# A minibinder interface with a *Streptomyces* DUF397 protein

The target was the DUF397 domain-containing protein from *Streptomyces* sp. TS71-3.

Target sequence: MHHQTGSGMPHRDPIRNGMPSRDLGTQGWRKPWSDDAGGACVEAMKLGDGRVALRQSSDPDGPALVFTPREMSSFLAGVKEGDADFLC

Starting binder: MKNLTKKQKLRLFMEFLKELFRLANRFVAKMKGAESKEEMEEIREEFEASLAEARKNYKAKLQ

Modelled complex:
Amino acid sequence: MHHQTGSGMPHRDPIRNGMPSRDLGTQGWRKPWSDDAGGACVEAMKLGDGRVALRQSSDPDGPALVFTPREMSSFLAGVKEGDADFLC
Amino acid sequence: MKNLTKKQKLRLFMEFLKELFRLANRFVAKMKGAESKEEMEEIREEFEASLAEARKNYKAKLQ
């Protein structure tokens, strides 16, 4: 029923928090806010399933953080007058 | 209830992201030292719990 066979795609891992950002691809990363002293510390990529991945600008190959559309929507509702609108 | 400004909400979110990345970088470092699948699973579980706690703390600051 929820058996996954060992003959499946073992190198096809699910998208998870902490995964290397390069595994999500090198294109599509954008800075969601204008650069000021700390404003360009993160970059964001909208994934094909609607989730949003974030990475640190200073460590583009480092771990990614993945947010559901609901989580991202909740954040944007709190700051909706800002530059992060591109993520919706 | 709190009436946070747009700037205050953005600042709280950016601080939240800094904490999440601190946790993620620690997770990566611990995974480099892991010697078994059981240890890797424990490190992952601890990381996910830490992320959930950070989310709770962030939500509390918005209320």

Every structure and binding outcome described here came from computation rather than experiment.

## Along the binder's first helix

In round 1, the model indicated that R11→K likely enhanced binding. Neither side chain held a steady target contact at this helix 1 position, although the neighbouring L10 gained packing against target E81. Any benefit was probably indirect. The mutation was carried forward.

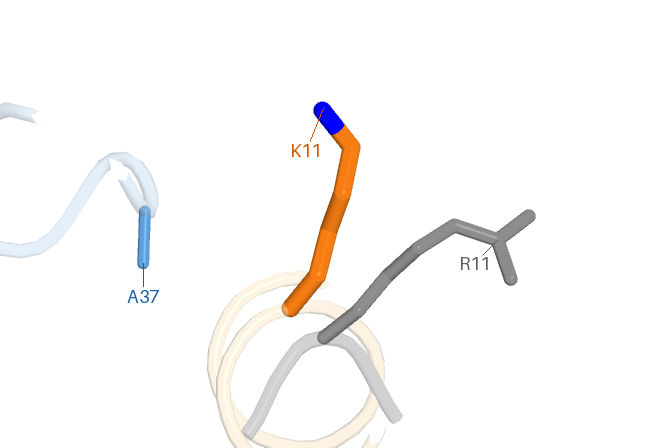
R11→K near target A37, with the old side chain in gray, the new one in orange and target residues in blue. The close-ups each come from a single predicted structure, whose polar contacts are dashed; the text goes by what most predictions agree on, which may be fewer bonds.

In round 2, the predicted effect of F27→Y, judged against the best design so far, was a reduction in binding. Both rings lay against target G18, so the local contacts did not explain it. Further along helix 1, binder K6 gained a salt bridge to target E81, while binder F13 lost target W33.

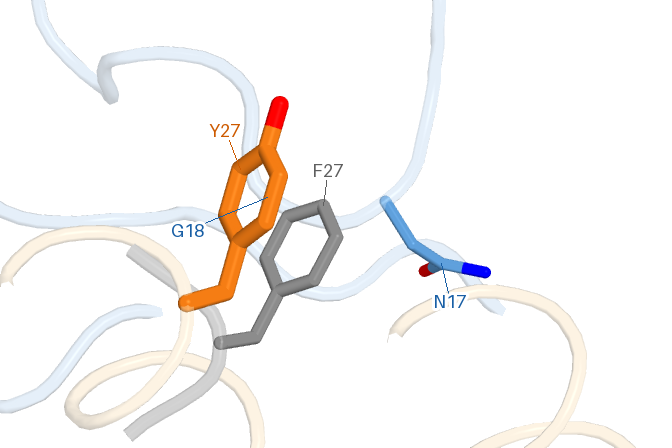
F27→Y with target N17 and G18.

In round 3, L10→F was predicted to weaken binding. Leucine had touched target W33, A37, V79 and E81; the larger ring kept W33 and V79 but exchanged the others for F75 and G78. Binder F16 lost its contact with F75, suggesting that the ring competed for that surface.

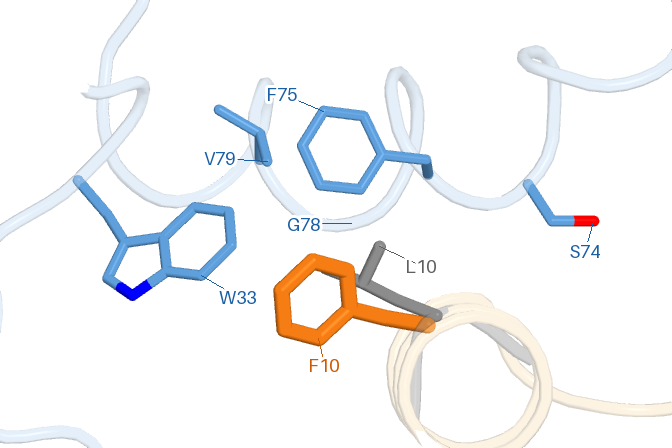
L10→F with target W33, S74, F75, G78 and V79, the old binder laid onto the new pose.

## The target's R16 loop and hydrophobic face

In round 4, had the binder adopted R44→Y, the expected result was a large loss of binding. This helix 2 arginine had packed against target R16, despite their like charges, and hydrogen-bonded to the backbone of target N17. Tyrosine removed the repulsion but kept only the packing, and the binder shifted. The lost bond may have helped to position this particular design.

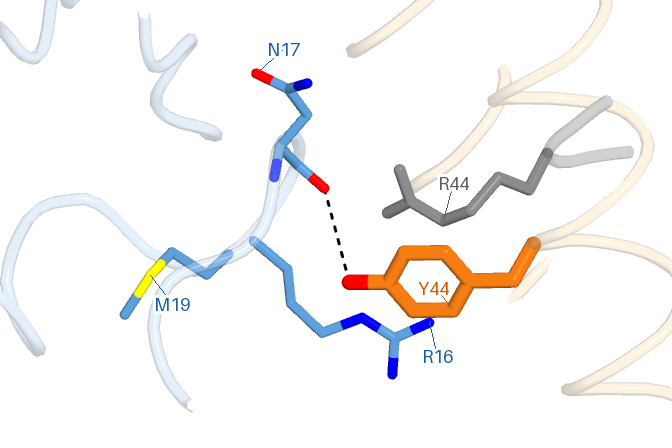
R44→Y with target R16, N17 and M19.

In round 5, according to the model, L17→I likely diminished binding. Leucine had reached from helix 1 to target V42 and L54, whereas isoleucine touched L54 and F67. The binder moved, and its F13 left target W33. Branching close to the backbone may have fitted these strand residues less well.

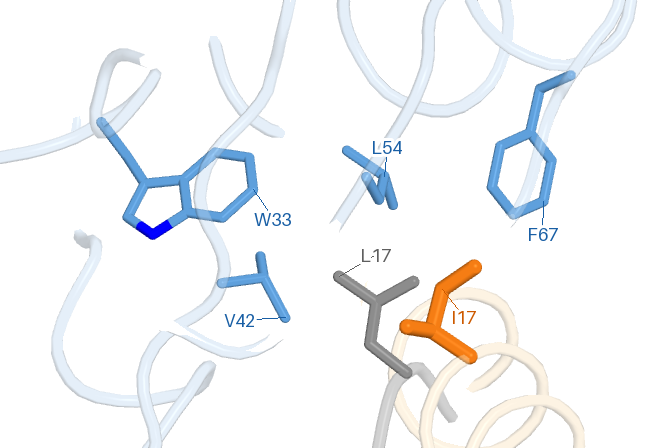
L17→I with target W33, V42, L54 and F67.

In round 6, the computed effect of M14→E with N25→D was a large reduction in binding. Binder M14 had packed against target W33, but glutamate found no lasting partner. Binder N25 had hydrogen-bonded to target Q56, whereas aspartate sat near the negative charge of target D59. The pose shifted; lost packing and repulsion were both plausible causes.

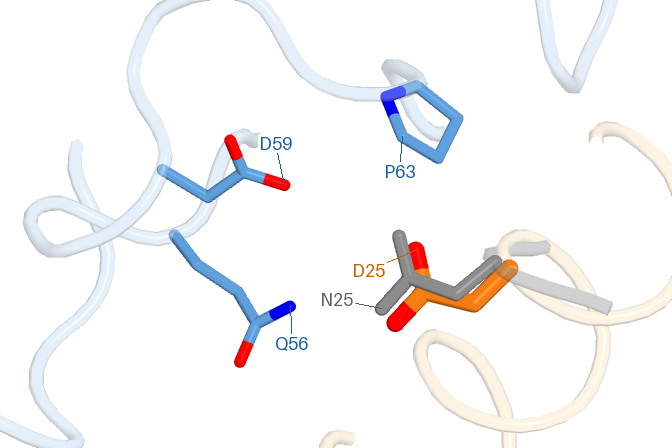
N25→D with target Q56, D59 and P63.

## Both helices, from target E81 to N17

In round 7, L10→F with K59→L was predicted to improve binding. Binder F10 kept target W33, V79 and E81 but lost A37, and binder K6 gained a hydrogen bond to the backbone of target K80. On helix 2, K59 had made no steady contact, while leucine just grazed target S74 and F75.

Since L10→F alone had fared worse, K59→L evidently made the difference in this pairing, perhaps by favouring a better placement of the ring, although it was never tested alone. Both mutations joined R11→K in the best design so far.

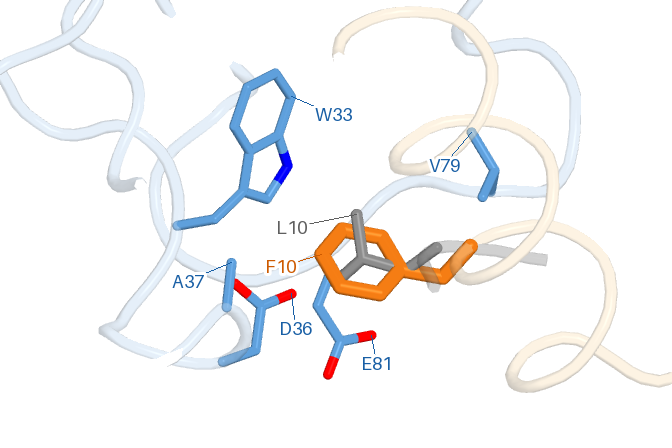
L10→F with target W33, D36, A37, V79 and E81.

In round 8, had the binder taken on F21→Y and L51→R, a large loss of binding was expected. Binder F21 had nestled among target V42, L54, R55, Q56 and L65, and binder L51 against target N17. The variant could not be placed reliably, so its contacts were unknown. A buried hydroxyl or a new charge near target R16 could each have been costly.

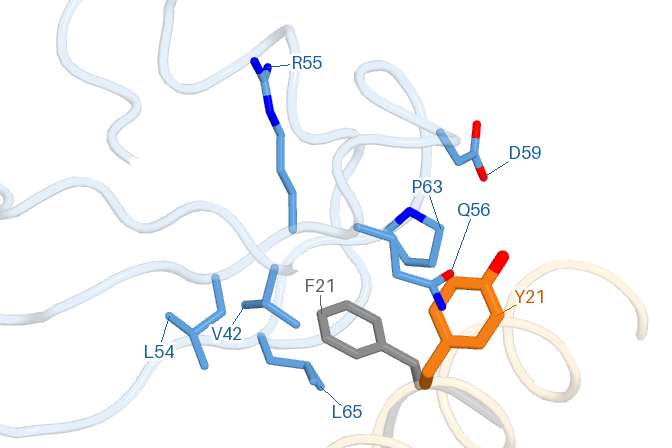
F21→Y with target V42, L54, R55, Q56, D59, P63 and L65, the variant laid onto the earlier design's pose.

In round 9, the model suggested that F27→Y with R44→Y likely left binding about the same. Binder Y27 still met target G18, and binder Y44 met target R16 without the hydrogen bond to N17. Each had fared worse alone in the earlier background, so that bond was apparently dispensable in some settings. The pair was not retained.

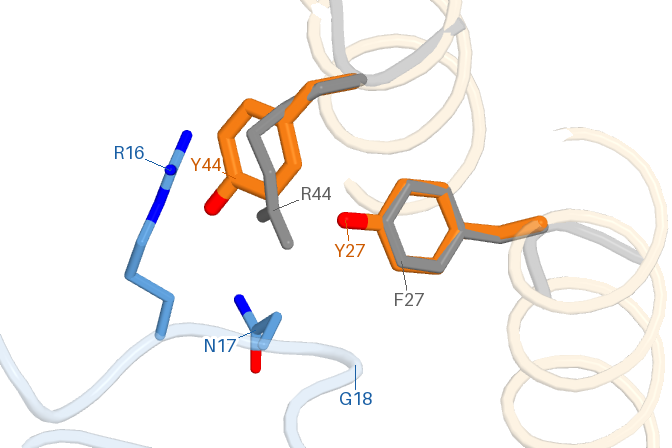
R44→Y and F27→Y with target R16, N17 and G18.

## Around target F75 and W33

In round 10, the predicted effect of F16→M was a reduction in binding. The helix 1 ring had packed against target F75, whereas methionine only brushed target F67. The binder shifted, bringing its F10 and M14 onto F75 but losing contacts with target V79 and K80. The flexible side chain may have held this pose less firmly.

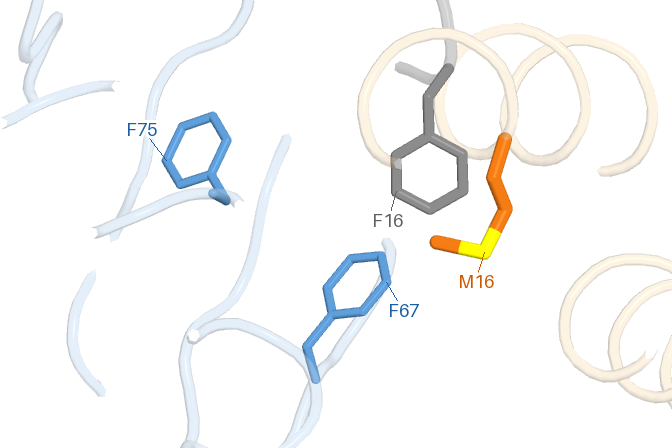
F16→M with target F67 and F75.

In round 11, F10→L with M14→E was predicted to weaken binding greatly. Of the ring's target partners, W33, V79 and E81, leucine kept only V79. Binder position 14 had no steady contact before or after. Reduced packing was one possible cause and the added negative charge another, but they were not separated.

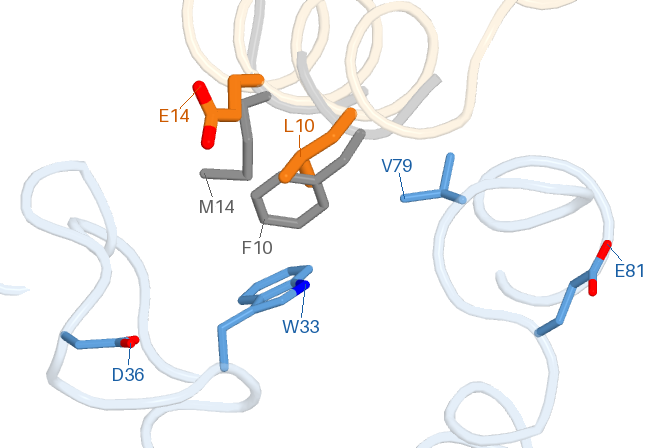
F10→L and M14→E with target W33, D36, V79 and E81.

## The target's N17–G18 loop

In round 12, had the best design so far acquired F27→Y alone, the expected result was a large loss of binding. Packing against target G18 again persisted, leaving no local explanation. Further away, binder K6 lost its bond to target K80, and binder F10 left target E81.

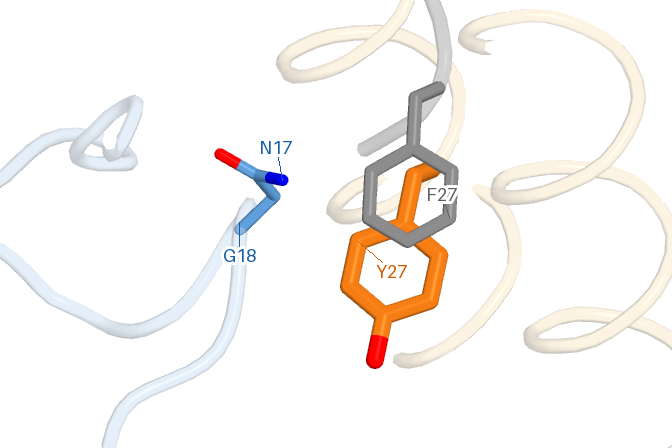
F27→Y with target N17 and G18.

In round 13, the model indicated that F47→Y likely diminished binding sharply. This helix 2 phenylalanine had lain against target N17 and G18, and the variant had no trustworthy bound structure. Only a hydroxyl had been added, suggesting that the site lacked room or a polar partner for it.

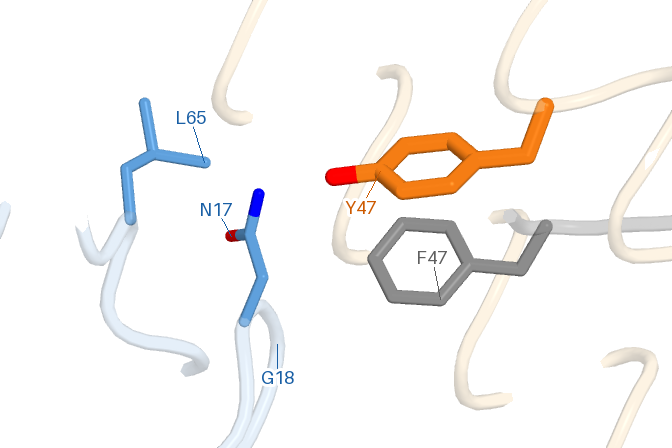
F47→Y with target N17, G18 and L65.

In round 14, the computed effect of F16→M with F27→Y was roughly neutral. Binder M16 kept target F75 this time, and Y27 kept target G18. Binder M14 and N25 gained packing on target W33 and P63, respectively, perhaps offsetting the loss of binder L17's contact with W33 and K6's bond to target K80. The individual penalties did not add up, but the pair was not kept.

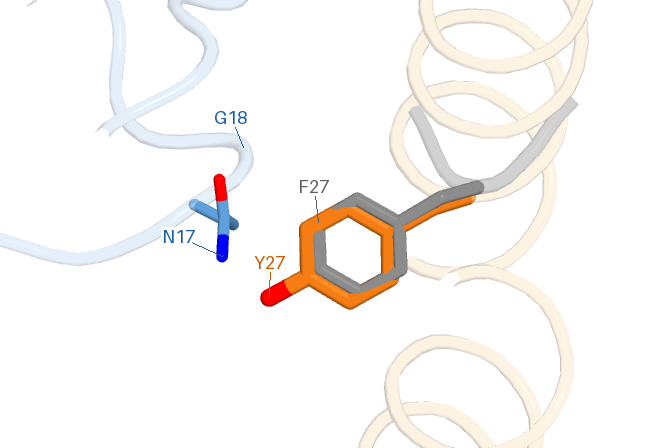
F27→Y with target N17 and G18.

## The middle of helix 1

In round 15, F16→M with F21→H was predicted to weaken binding greatly. The original rings had covered target F75 and the site around target L54 and L65, and no dependable pose emerged without them. Both variants with a more polar ring at binder position 21 thus lost a reliable pose, though each carried a second mutation.

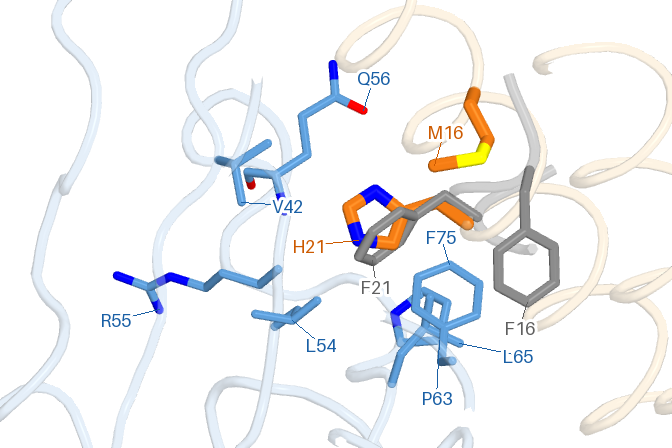
F21→H and F16→M with target V42, L54, R55, Q56, P63, L65 and F75.

In round 16, had the binder adopted M14→T and L17→V, a loss of binding was expected. Threonine touched target F86, where methionine had lacked a steady contact. Valine kept target L54 but traded W33 and V42 for F67 and L87, and binder contacts with target V79, K80 and E81 were lost. Like isoleucine, valine branches early and missed V42, though threonine may also have contributed.

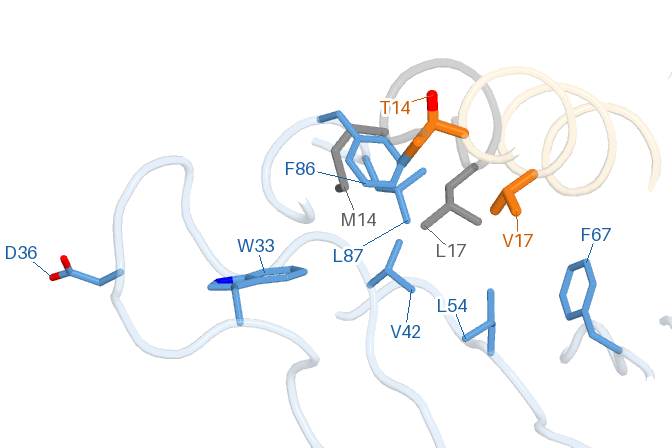
L17→V and M14→T with target W33, D36, V42, L54, F67, F86 and L87.

In round 17, according to the model, F13→Y likely diminished binding considerably. Phenylalanine had packed against target W33, F75 and L76. Tyrosine lost L76, and binder K6 lost its bond to target K80. The hydroxyl was probably poorly accommodated among these hydrophobic side chains.

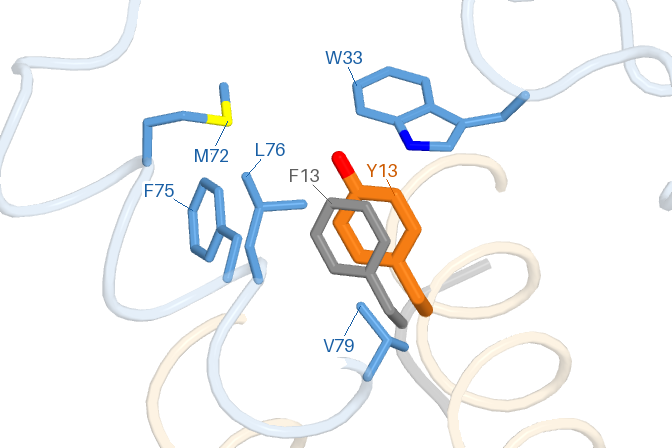
F13→Y with target W33, M72, F75, L76 and V79.

## What the target favours

The best design overall came from round 7 and carried L10→F, R11→K and K59→L. It was predicted to bind far better than the starting binder, with a confidently modelled interface.

Final binder: MKNLTKKQKFKLFMEFLKELFRLANRFVAKMKGAESKEEMEEIREEFEASLAEARKNYLAKLQ

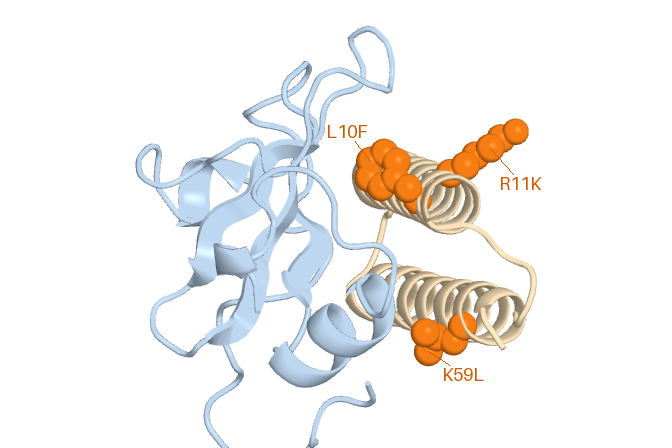
The final complex, with the target in pale blue, the binder in pale orange and side chains that differ from the start as orange spheres.

The predictions favoured a hydrophobic stripe along helix 1: phenylalanine at 13 against target W33, F75 and L76, leucine at 17 reaching target V42 and L54, and phenylalanine at 21 among the target's strands. Binder F16 covered target F75, while F10, beside target W33 and V79, was favoured when paired with L59. Binder L20 on target L65 and F67, and A24 and V28 on target P63, extended the stripe but were never varied.

At the target's R16–G18 loop, the predictions favoured phenylalanine at binder positions 27 and 47, supported by L51 and R44. Backbone hydrogen bonds from binder R44 to target N17, K6 to target K80 and Y58 to target F75 completed the modelled interface.

The predictions argued against added hydroxyls at binder positions 13 and 47 and early branching at 17. Less certainly, because they were tried only in pairs, they disfavoured polar rings at 21, acids at 14 and 25, and arginine at 51. M16, Y27 and Y44 were tolerated only in certain combinations and brought no predicted gain.